Substitutions in a minibinder against UlaF

The target is L-ribulose-5-phosphate 4-epimerase UlaF from Eubacteriales: MNSIILLSLKEQLLKASKEVGLSGLCRHKTGNLSVINRKEQYIIITPSAISKARLVLADLVVCDFEGNILDNPNNNKPSSELPMHIACYRNRGDVHSVVHTHSTYATAFAVKGLEIPPVVTESVFYNDNTTVIGYGKPGSAELAEKVAAGISDNSDVLILEKHGVIVMGEAIAETILKAKYVEEVAKVALLSSMLNENNL

The starting design is an 82-residue minibinder: SREEFRRRFSRMMRNQRDELEAALEELDIARTRELAARHREERREFLRERFGDDEEMFAYFNDVFEQDDEDFERFLRRIEDH

Predicted complex (target, then binder):
């Protein structure tokens, strides 16, 4: 592993993880983020059971595509959701970063197994189509297989039934911005549906 | 179309990342900095094409990339010091 590239990716992932934690998209210890180096074939992922807002650089875990640990300075467990991150990277060659959140409004749609409708025009850069993935136990091979089967070029956002969301992007900062917009769009969609055309 | 514009944007981002990483792997900091500056202008042109005279939307999206550019410059300075 080239040490300068690895450090650069770790710093980018750390910044994004803290931003997601501080913004409330990944409250408490929920959610996980990863970035890939395709040339050297490794994934850097957030650890299990550590708040995103409190991460330090040494907490990040480097894995191969088989889930073997390549670098783990603080001897953490990688996120239990690593299998579905790998599924995203294997099925979308253009994806550089994957973000999984349990953000409140987006998760409400996930609880119901519903797509988030594209009600906000500010997201014109991002594919605001969402694809619903049927329920699989969190961290399981079954969930990763369902994610792999549901991935297409038409959606960067997967709604995980009764779980949360996956957001895929070609850059870490872009992926975080998409995750924020997914939550904002979900909130607007829910609130507007409550108005029932009565304009309350 | 929005879909074609989005695909062009994604391809640009991938190409820019690949160029920067190749230069950084060779520790060519001067070239890496030059590429970053060129890539910033390319993204600004792309955003201007999409948003035209909508200064509010242009600034909103451009600020995301400028923050990223500032962070990358700080990273390069740390590498130069070592």
């Amino acid at each position: 592993m080239n040490s300068i590239i690895l450090l650069s990716l770790k710093e980018q992932l750390l910044k994004a993880s803290k931003e997601v934690g501080l913004s409330g998209l990944c409250r408490h210890k929920t959610g996980n983020l990863s970035v890939i180096n395709r040339k050297e074939q490794y994934i850097i992922i957030t650890p299990s059971a550590i708040s995103k807002a409190r991460l330090v650089l040494a907490d990040l875990v480097v894995c191969d595509f088989e889930g073997n640990i390549l670098d783990n300075p603080n001897n953490n467990k990688p996120s239990s959701e690593l299998p579905m991150h790998i599924a995203c990277y294997r099925n979308r060659g253009d994806v550089h970063s994957v973000v999984h959140t349990h953000s409140t409004y987006a998760t409400a749609f996930a609880v119901k197994g519903l797509e988030i409708p594209p009600v906000v025009t500010e997201s014109v850069f991002y594919n605001d189509n969402t694809t619903v993935i049927g329920y699989g136990k969190p961290g399981s091979a079954e969930l990763a297989e369902k994610v792999a089967a549901g991935i297409s070029d038409n959606s960067d956002v997967l709604i995980l039934e009764k779980h949360g969301v996956i957001v895929m992007g070609e850059a870490i900062a872009e992926t975080i911005l998409k995750a924020k917009y997914v939550e904002e769009v979900a909130k607007v969609a829910l609130l507007s549906s409550m108005l029932n055309e009565n304009n309350l | 179309s929005r879909e074609e514009f989005r695909r062009r944007f994604s391809r640009m981002m991938r190409n820019q990342r690949d160029e920067l990483e190749a230069a950084l792997e060779e520790l060519d900091i001067a070239r890496t900095r030059e590429l970053a500056a060129r890539h910033r202008e390319e993204r600004r042109e792309f955003l201007r094409e999409r948003f035209g005279d909508d200064e509010e939307m242009f600034a909103y999206f451009n600020d995301v990339f400028e923050q990223d550019d500032e962070d990358f410059e700080r990273f390069l300075r740390r590498i130069e010091d070592h």

The site includes the target's N-terminal helix, from Ile4 to Lys15, a hydrophobic patch formed by Val124, Phe125, Leu177 and Tyr181, and loops bearing acidic residues such as Glu170. All structures and outcomes here come from computation, and none is measured in an experiment. Each step is compared with the parent, meaning the best design so far.

Problem 1. Is binder Glu3 to Thr predicted to be enhancing, neutral or detrimental for affinity?

Solution. Neutral, as modelled, so the parent stays. This helix 1 position makes no steady contact with the target as either glutamate or threonine, which probably explains why removing its charge matters little.

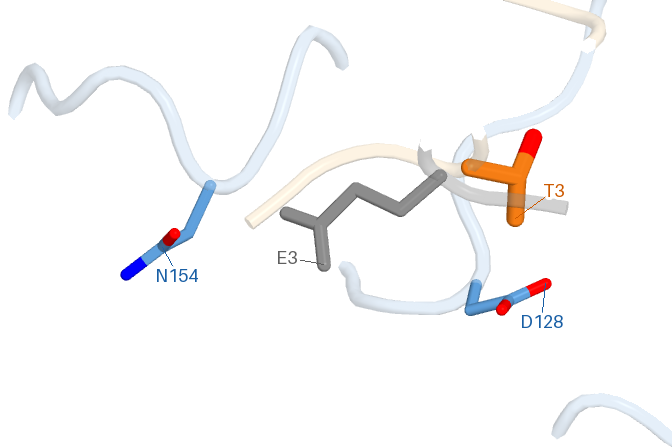
Binder Glu3 to Thr beside target Asp128 and Asn154, with the old side chain gray, the new one orange and target residues blue. Each close-up shows one of several predicted models, with close polar atoms joined by dashes; the text goes by what most predictions agree on, which may be fewer bonds.

Problem 2. How would predicted binding shift if the binder took on Ser10 to Asn, Phe51 to Ile and Arg78 to Tyr?

Solution. It is expected to weaken greatly, and the variant is dropped. In helix 1, Ser10 rests against target Glu170, which Asn10 only grazes. In helix 2, Ile51 loses the light touch of Phe51 on target Val124. In helix 3, Tyr78 trades a salt bridge with target Glu11 for a faint contact with target Leu7. The lost charge pair is a plausible cost, but the three effects cannot be separated.

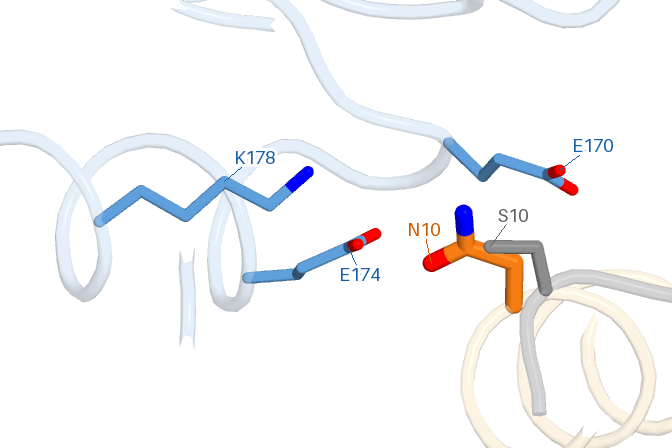
Binder Ser10 to Asn, with target Glu170, Glu174 and Lys178.

Problem 3. With Arg14 to Lys, does the modelled binder become less sticky toward the target?

Solution. No, it is predicted to be about equally sticky, and the parent stays. Lys14 in helix 1 loses the arginine's salt bridge to target Glu170. That bridge may be dispensable, or offset by a new one between binder Arg6 and target Asp94.

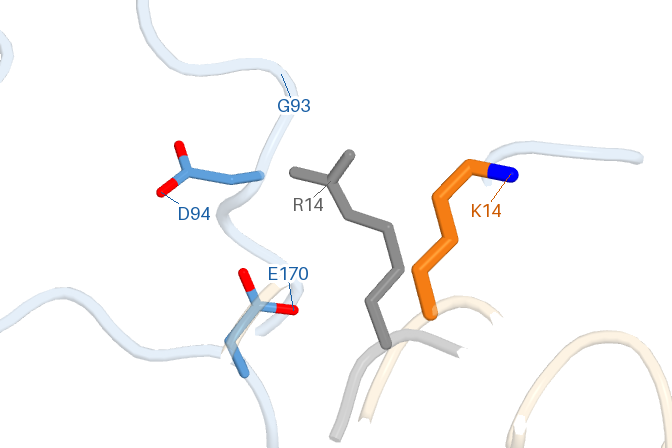
Binder Arg14 to Lys, with target Gly93, Asp94 and Glu170.

Problem 4. Would Arg17 to Phe make the binder a stronger or a weaker candidate?

Solution. Weaker, by prediction, so Arg17 stays. From helix 1, the arginine lies against target His96 and hydrogen bonds to the backbone of target Glu170. Phenylalanine cannot donate that bond and finds no lasting contact. Binder Arg14 and Leu24 also lose their hold on target Glu170 and Ile4, respectively. A long polar side chain seems to suit this spot.

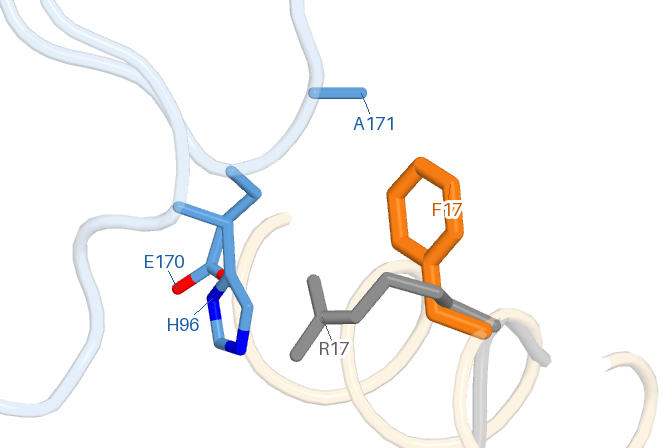
Binder Arg17 to Phe, with target His96, Glu170 and Ala171.

Problem 5. Do binder Arg14 to Glu, Phe61 to Leu and Phe75 to Asp together favour predicted binding or disfavour it?

Solution. They strongly disfavour it in the prediction and are discarded. In the parent, Arg14 pairs with target Glu170. On helix 3, Phe61 covers target Phe125, Leu177 and Tyr181, while Phe75 meets target Leu7, Ser8 and Glu11. The variant cannot be placed reliably, so its contacts are unknown. Acids near target glutamates and lost aromatic packing could both contribute.

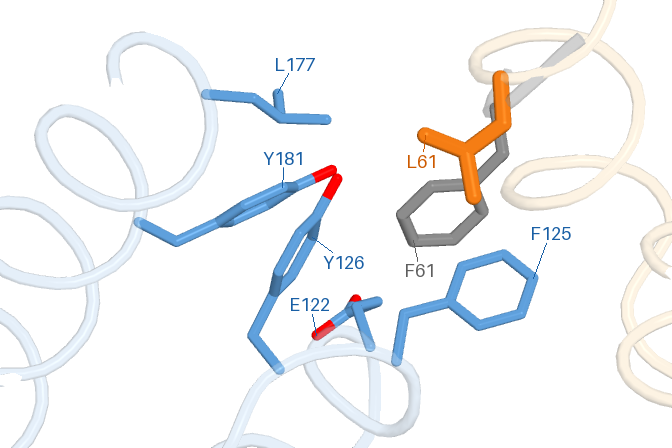
Binder Phe61 to Leu, with the variant laid onto the parent's pose beside target Phe125, Leu177 and Tyr181.

Problem 6. Is the computed effect of binder Glu3 to Lys on affinity enhancing, neutral or detrimental?

Solution. It is computed to be neutral, leaving the parent in place. Lys3 only brushes target Asn154, and new contacts elsewhere, including a salt bridge from binder Arg50 to target Glu122, bring no clear gain. Position 3 appears to tolerate negative, neutral and positive side chains.

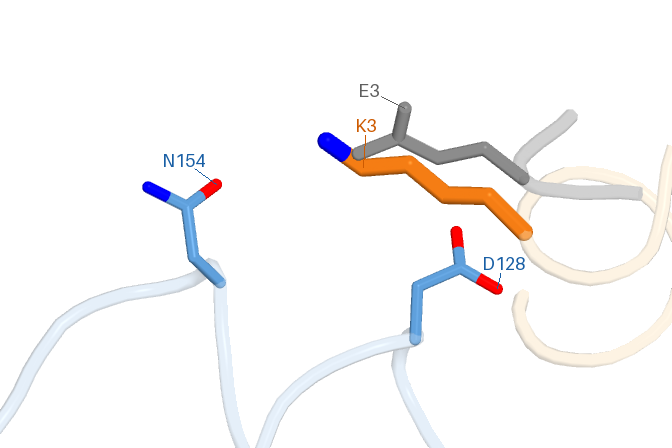
Binder Glu3 to Lys, with target Asp128 and Asn154.

Problem 7. How would modelled binding shift with binder Phe5 to Val, Leu24 to Phe and Phe75 to Thr?

Solution. It is predicted to weaken sharply, so the parent stays. In the parent's helix 1, Phe5 has no steady target contact, while Leu24 sits against target Ile4 and Ile5. No trustworthy pose emerges for the variant. As in step 5, Phe75 is removed, which suggests that its ring matters, though neither step isolates it.

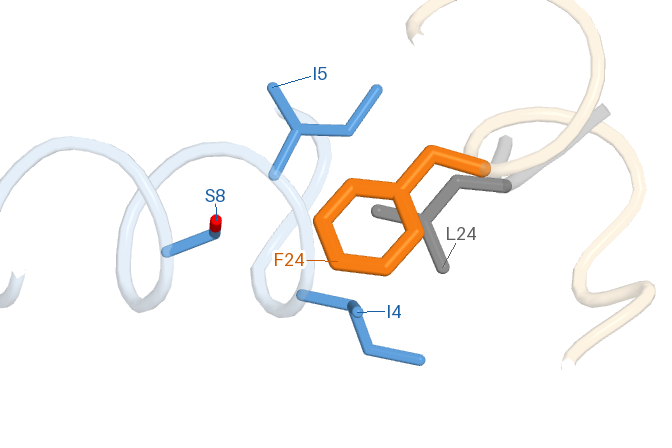
Binder Leu24 to Phe, with target Ile4, Ile5 and Ser8.

Problem 8. With Arg2 to Lys, Phe9 to Arg and Met57 to Glu, does the modelled binder become less sticky?

Solution. No, it is predicted to be stickier, and this variant becomes the parent. In helix 1, Lys2 keeps the salt bridge to target Asp128, while Arg9 exchanges packing against target Phe125 for salt bridges with target Glu170 and Glu174. In helix 3, Glu57 grazes target Val124, where methionine had no steady contact.

The pose also shifts. Binder Arg6 gains a hydrogen bond to the backbone of target Asp153, and binder Ser10 gains one to target Glu170, while binder Arg14 loses its bridge. Matching Arg9 to acidic neighbours is an attractive explanation, but no substitution here is tested alone.

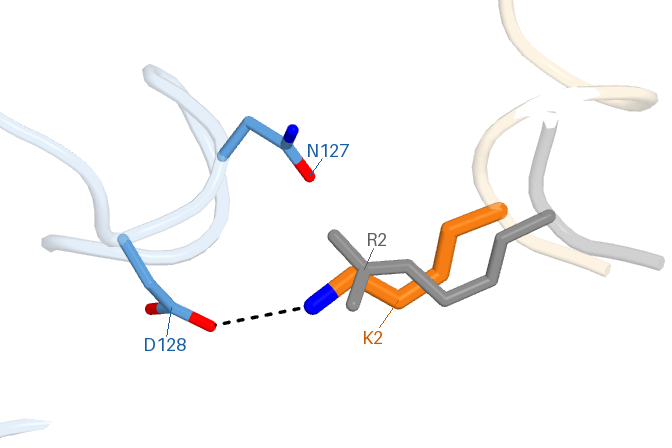
Binder Arg2 to Lys, with the old binder laid onto the new pose beside target Asn127 and Asp128.

Problem 9. Would binder Phe61 to Met give a stronger or a weaker candidate?

Solution. A weaker one, as computed, so it is not kept. Phe61 now presses against target Val124 and Phe125, whereas Met61 makes no stable contact. Binder Val64 also leaves target Ala173. In this parent, the flexible chain seems unable to replace the ring's broad surface.

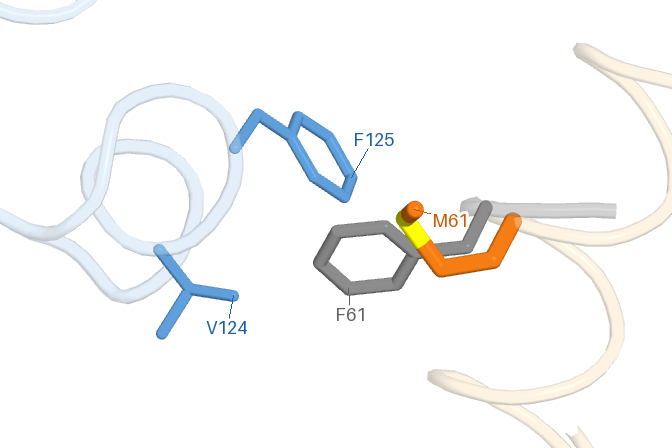
Binder Phe61 to Met, with target Val124 and Phe125.

Problem 10. Does binder Arg6 to Phe favour predicted binding or disfavour it?

Solution. It disfavours predicted binding, and Arg6 stays. Although close to the like charge of target Arg92, this helix 1 arginine forms a salt bridge with target Asp156 and a hydrogen bond to the backbone of target Asp153. Phenylalanine preserves only the packing against target Asn127, and binder Arg9 loses its bridge to target Glu170. The polar contacts appear to outweigh any repulsion.

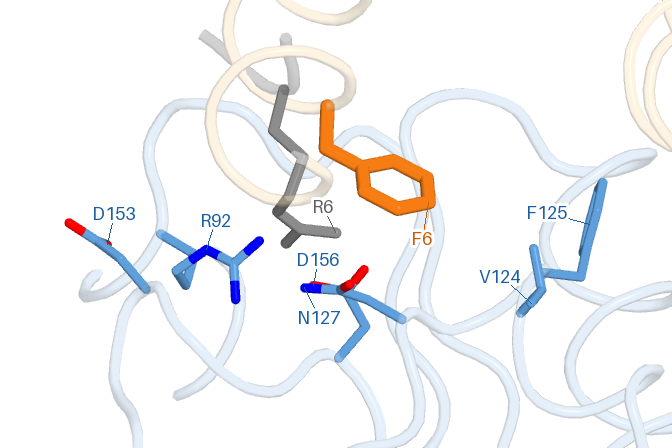
Binder Arg6 to Phe, with target Arg92, Asn127, Asp153 and Asp156.

Problem 11. Is binder Arg6 to Ser enhancing, neutral or detrimental for predicted affinity?

Solution. Severely detrimental in the prediction, so the parent stays. Serine keeps none of the arginine's contacts, even the one with target Asn127 that phenylalanine retains. Polarity alone seems insufficient without the length to reach these loops.

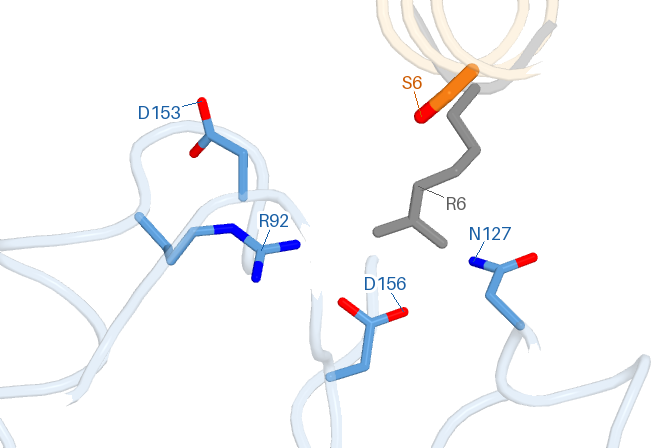
Binder Arg6 to Ser, with target Arg92, Asn127, Asp153 and Asp156.

Problem 12. How would computed binding shift if the binder took on Leu24 to Ala?

Solution. It is expected to weaken, and Leu24 is kept. Leucine spans target Ile4 and Ile5, but alanine reaches only Ile5, and neighbouring binder Glu25 loses its own contact with that residue. The smaller side chain probably leaves this hydrophobic surface less well covered.

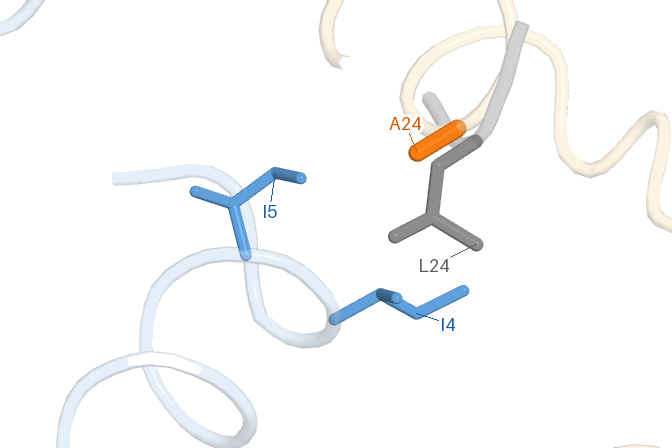
Binder Leu24 to Ala, with target Ile4 and Ile5.

Problem 13. With Tyr60 to Gln and Phe61 to Met, does the modelled binder become less sticky?

Solution. No, it is computed to be stickier, and both substitutions enter the parent. In helix 3, Tyr60 only skims the hydrophobic patch, whereas Gln60 settles against target Phe125, Leu177 and Tyr181 and hydrogen bonds to Tyr181. Position 61 moves from target Val124 and Phe125 to Phe125, Glu174 and Leu177. Helix 2 also engages: binder Arg50 hydrogen bonds to the backbone of target Val124 and Phe125, and binder Phe51 meets the latter.

This variant differs from that of step 9 only by Gln60, so glutamine helps when Met61 is present, perhaps by letting the helix seat more closely. Its effect alongside Phe61 is untested.

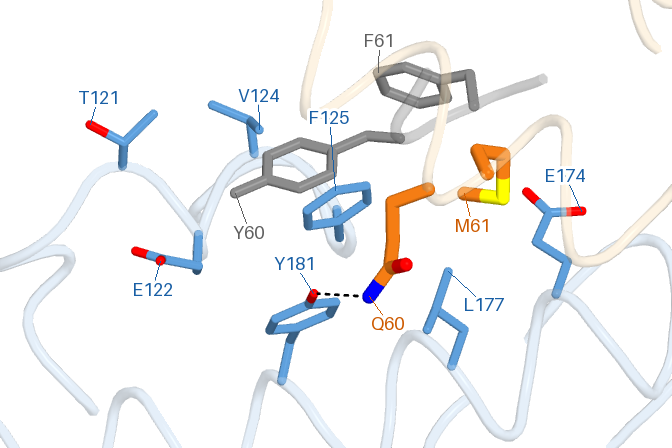
Binder Tyr60 to Gln and Phe61 to Met, with target Val124, Phe125, Glu174, Leu177 and Tyr181.

Problem 14. Would binder Met13 to Leu, Thr32 to Ala and Glu57 to Leu give a stronger or a weaker candidate?

Solution. Neither; it is predicted to be about equivalent, and the parent stays. Position 13 in helix 1 contacts target Glu170 either way, and position 32 in helix 2 has no steady target contact in either form. Leu57 extends its position's packing from target Phe125 to Thr121 and Val124 as well. Binder Leu24 regains target Ile4, lost in step 13, while binder Met61 loses target Glu174. Gains and losses may cancel.

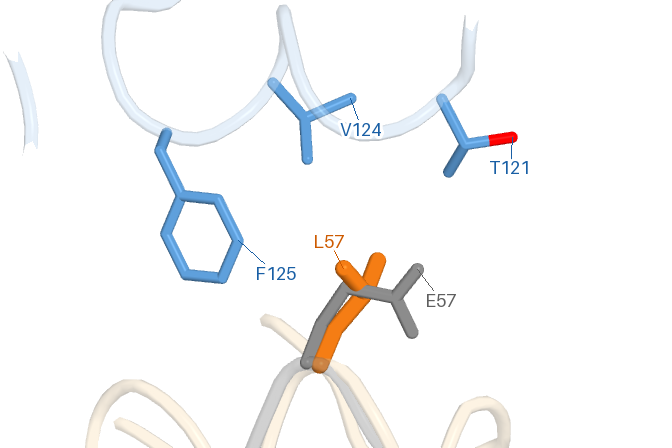
Binder Glu57 to Leu, with target Thr121, Val124 and Phe125.

Problem 15. Does binder Glu57 to Leu alone favour predicted binding or disfavour it?

Solution. It favours predicted binding and is carried forward. Glutamate lies against target Phe125, while leucine covers both Val124 and Phe125. A nonpolar side chain probably suits this patch better than a charge that prefers water. The other substitutions in step 14 apparently mask the benefit, though the contacts do not settle how.

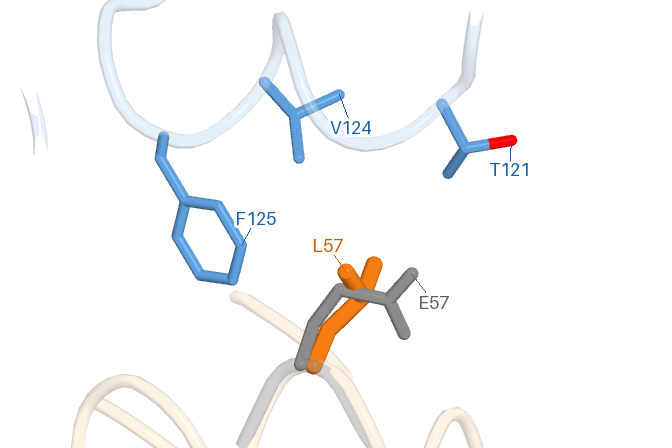
Binder Glu57 to Leu on its own, with target Thr121, Val124 and Phe125.

The best design carries Arg2 to Lys, Phe9 to Arg, Met57 to Leu, Tyr60 to Gln and Phe61 to Met. It has a confidently modelled interface and is predicted to bind far better than the start: SKEEFRRRRSRMMRNQRDELEAALEELDIARTRELAARHREERREFLRERFGDDEELFAQMNDVFEQDDEDFERFLRRIEDH

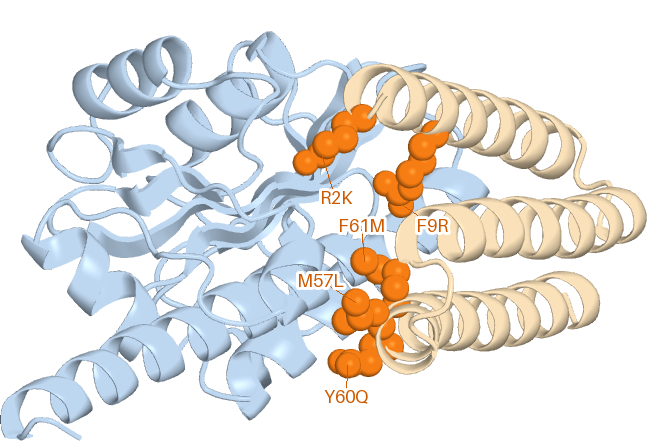
The final complex, with the target pale blue, the binder pale orange and side chains that differ from the start as orange spheres.

Against the target's loops, the predictions favour long, positive side chains on binder helix 1: Arg6 toward target Asp153 and Asp156, Arg17 toward target His96 and, on less direct evidence, Arg9 toward target Glu170 and Glu174. Around target Phe125 they favour nonpolar packing from binder Phe51, Leu57 and Met61, with Met61 accompanied by Gln60 and its hydrogen bond to target Tyr181. Along the target's N-terminal helix, the best design retains hydrophobic binder Leu24 and Phe75, while binder Asp71 and Arg78 pair with target Lys15 and Glu11.

In the binder, the predictions argue against phenylalanine or serine at position 6, phenylalanine at 17, alanine at 24, and Met61 beside Tyr60. Replacing Phe75 or Arg78 also looks risky, although that evidence comes only from combined substitutions.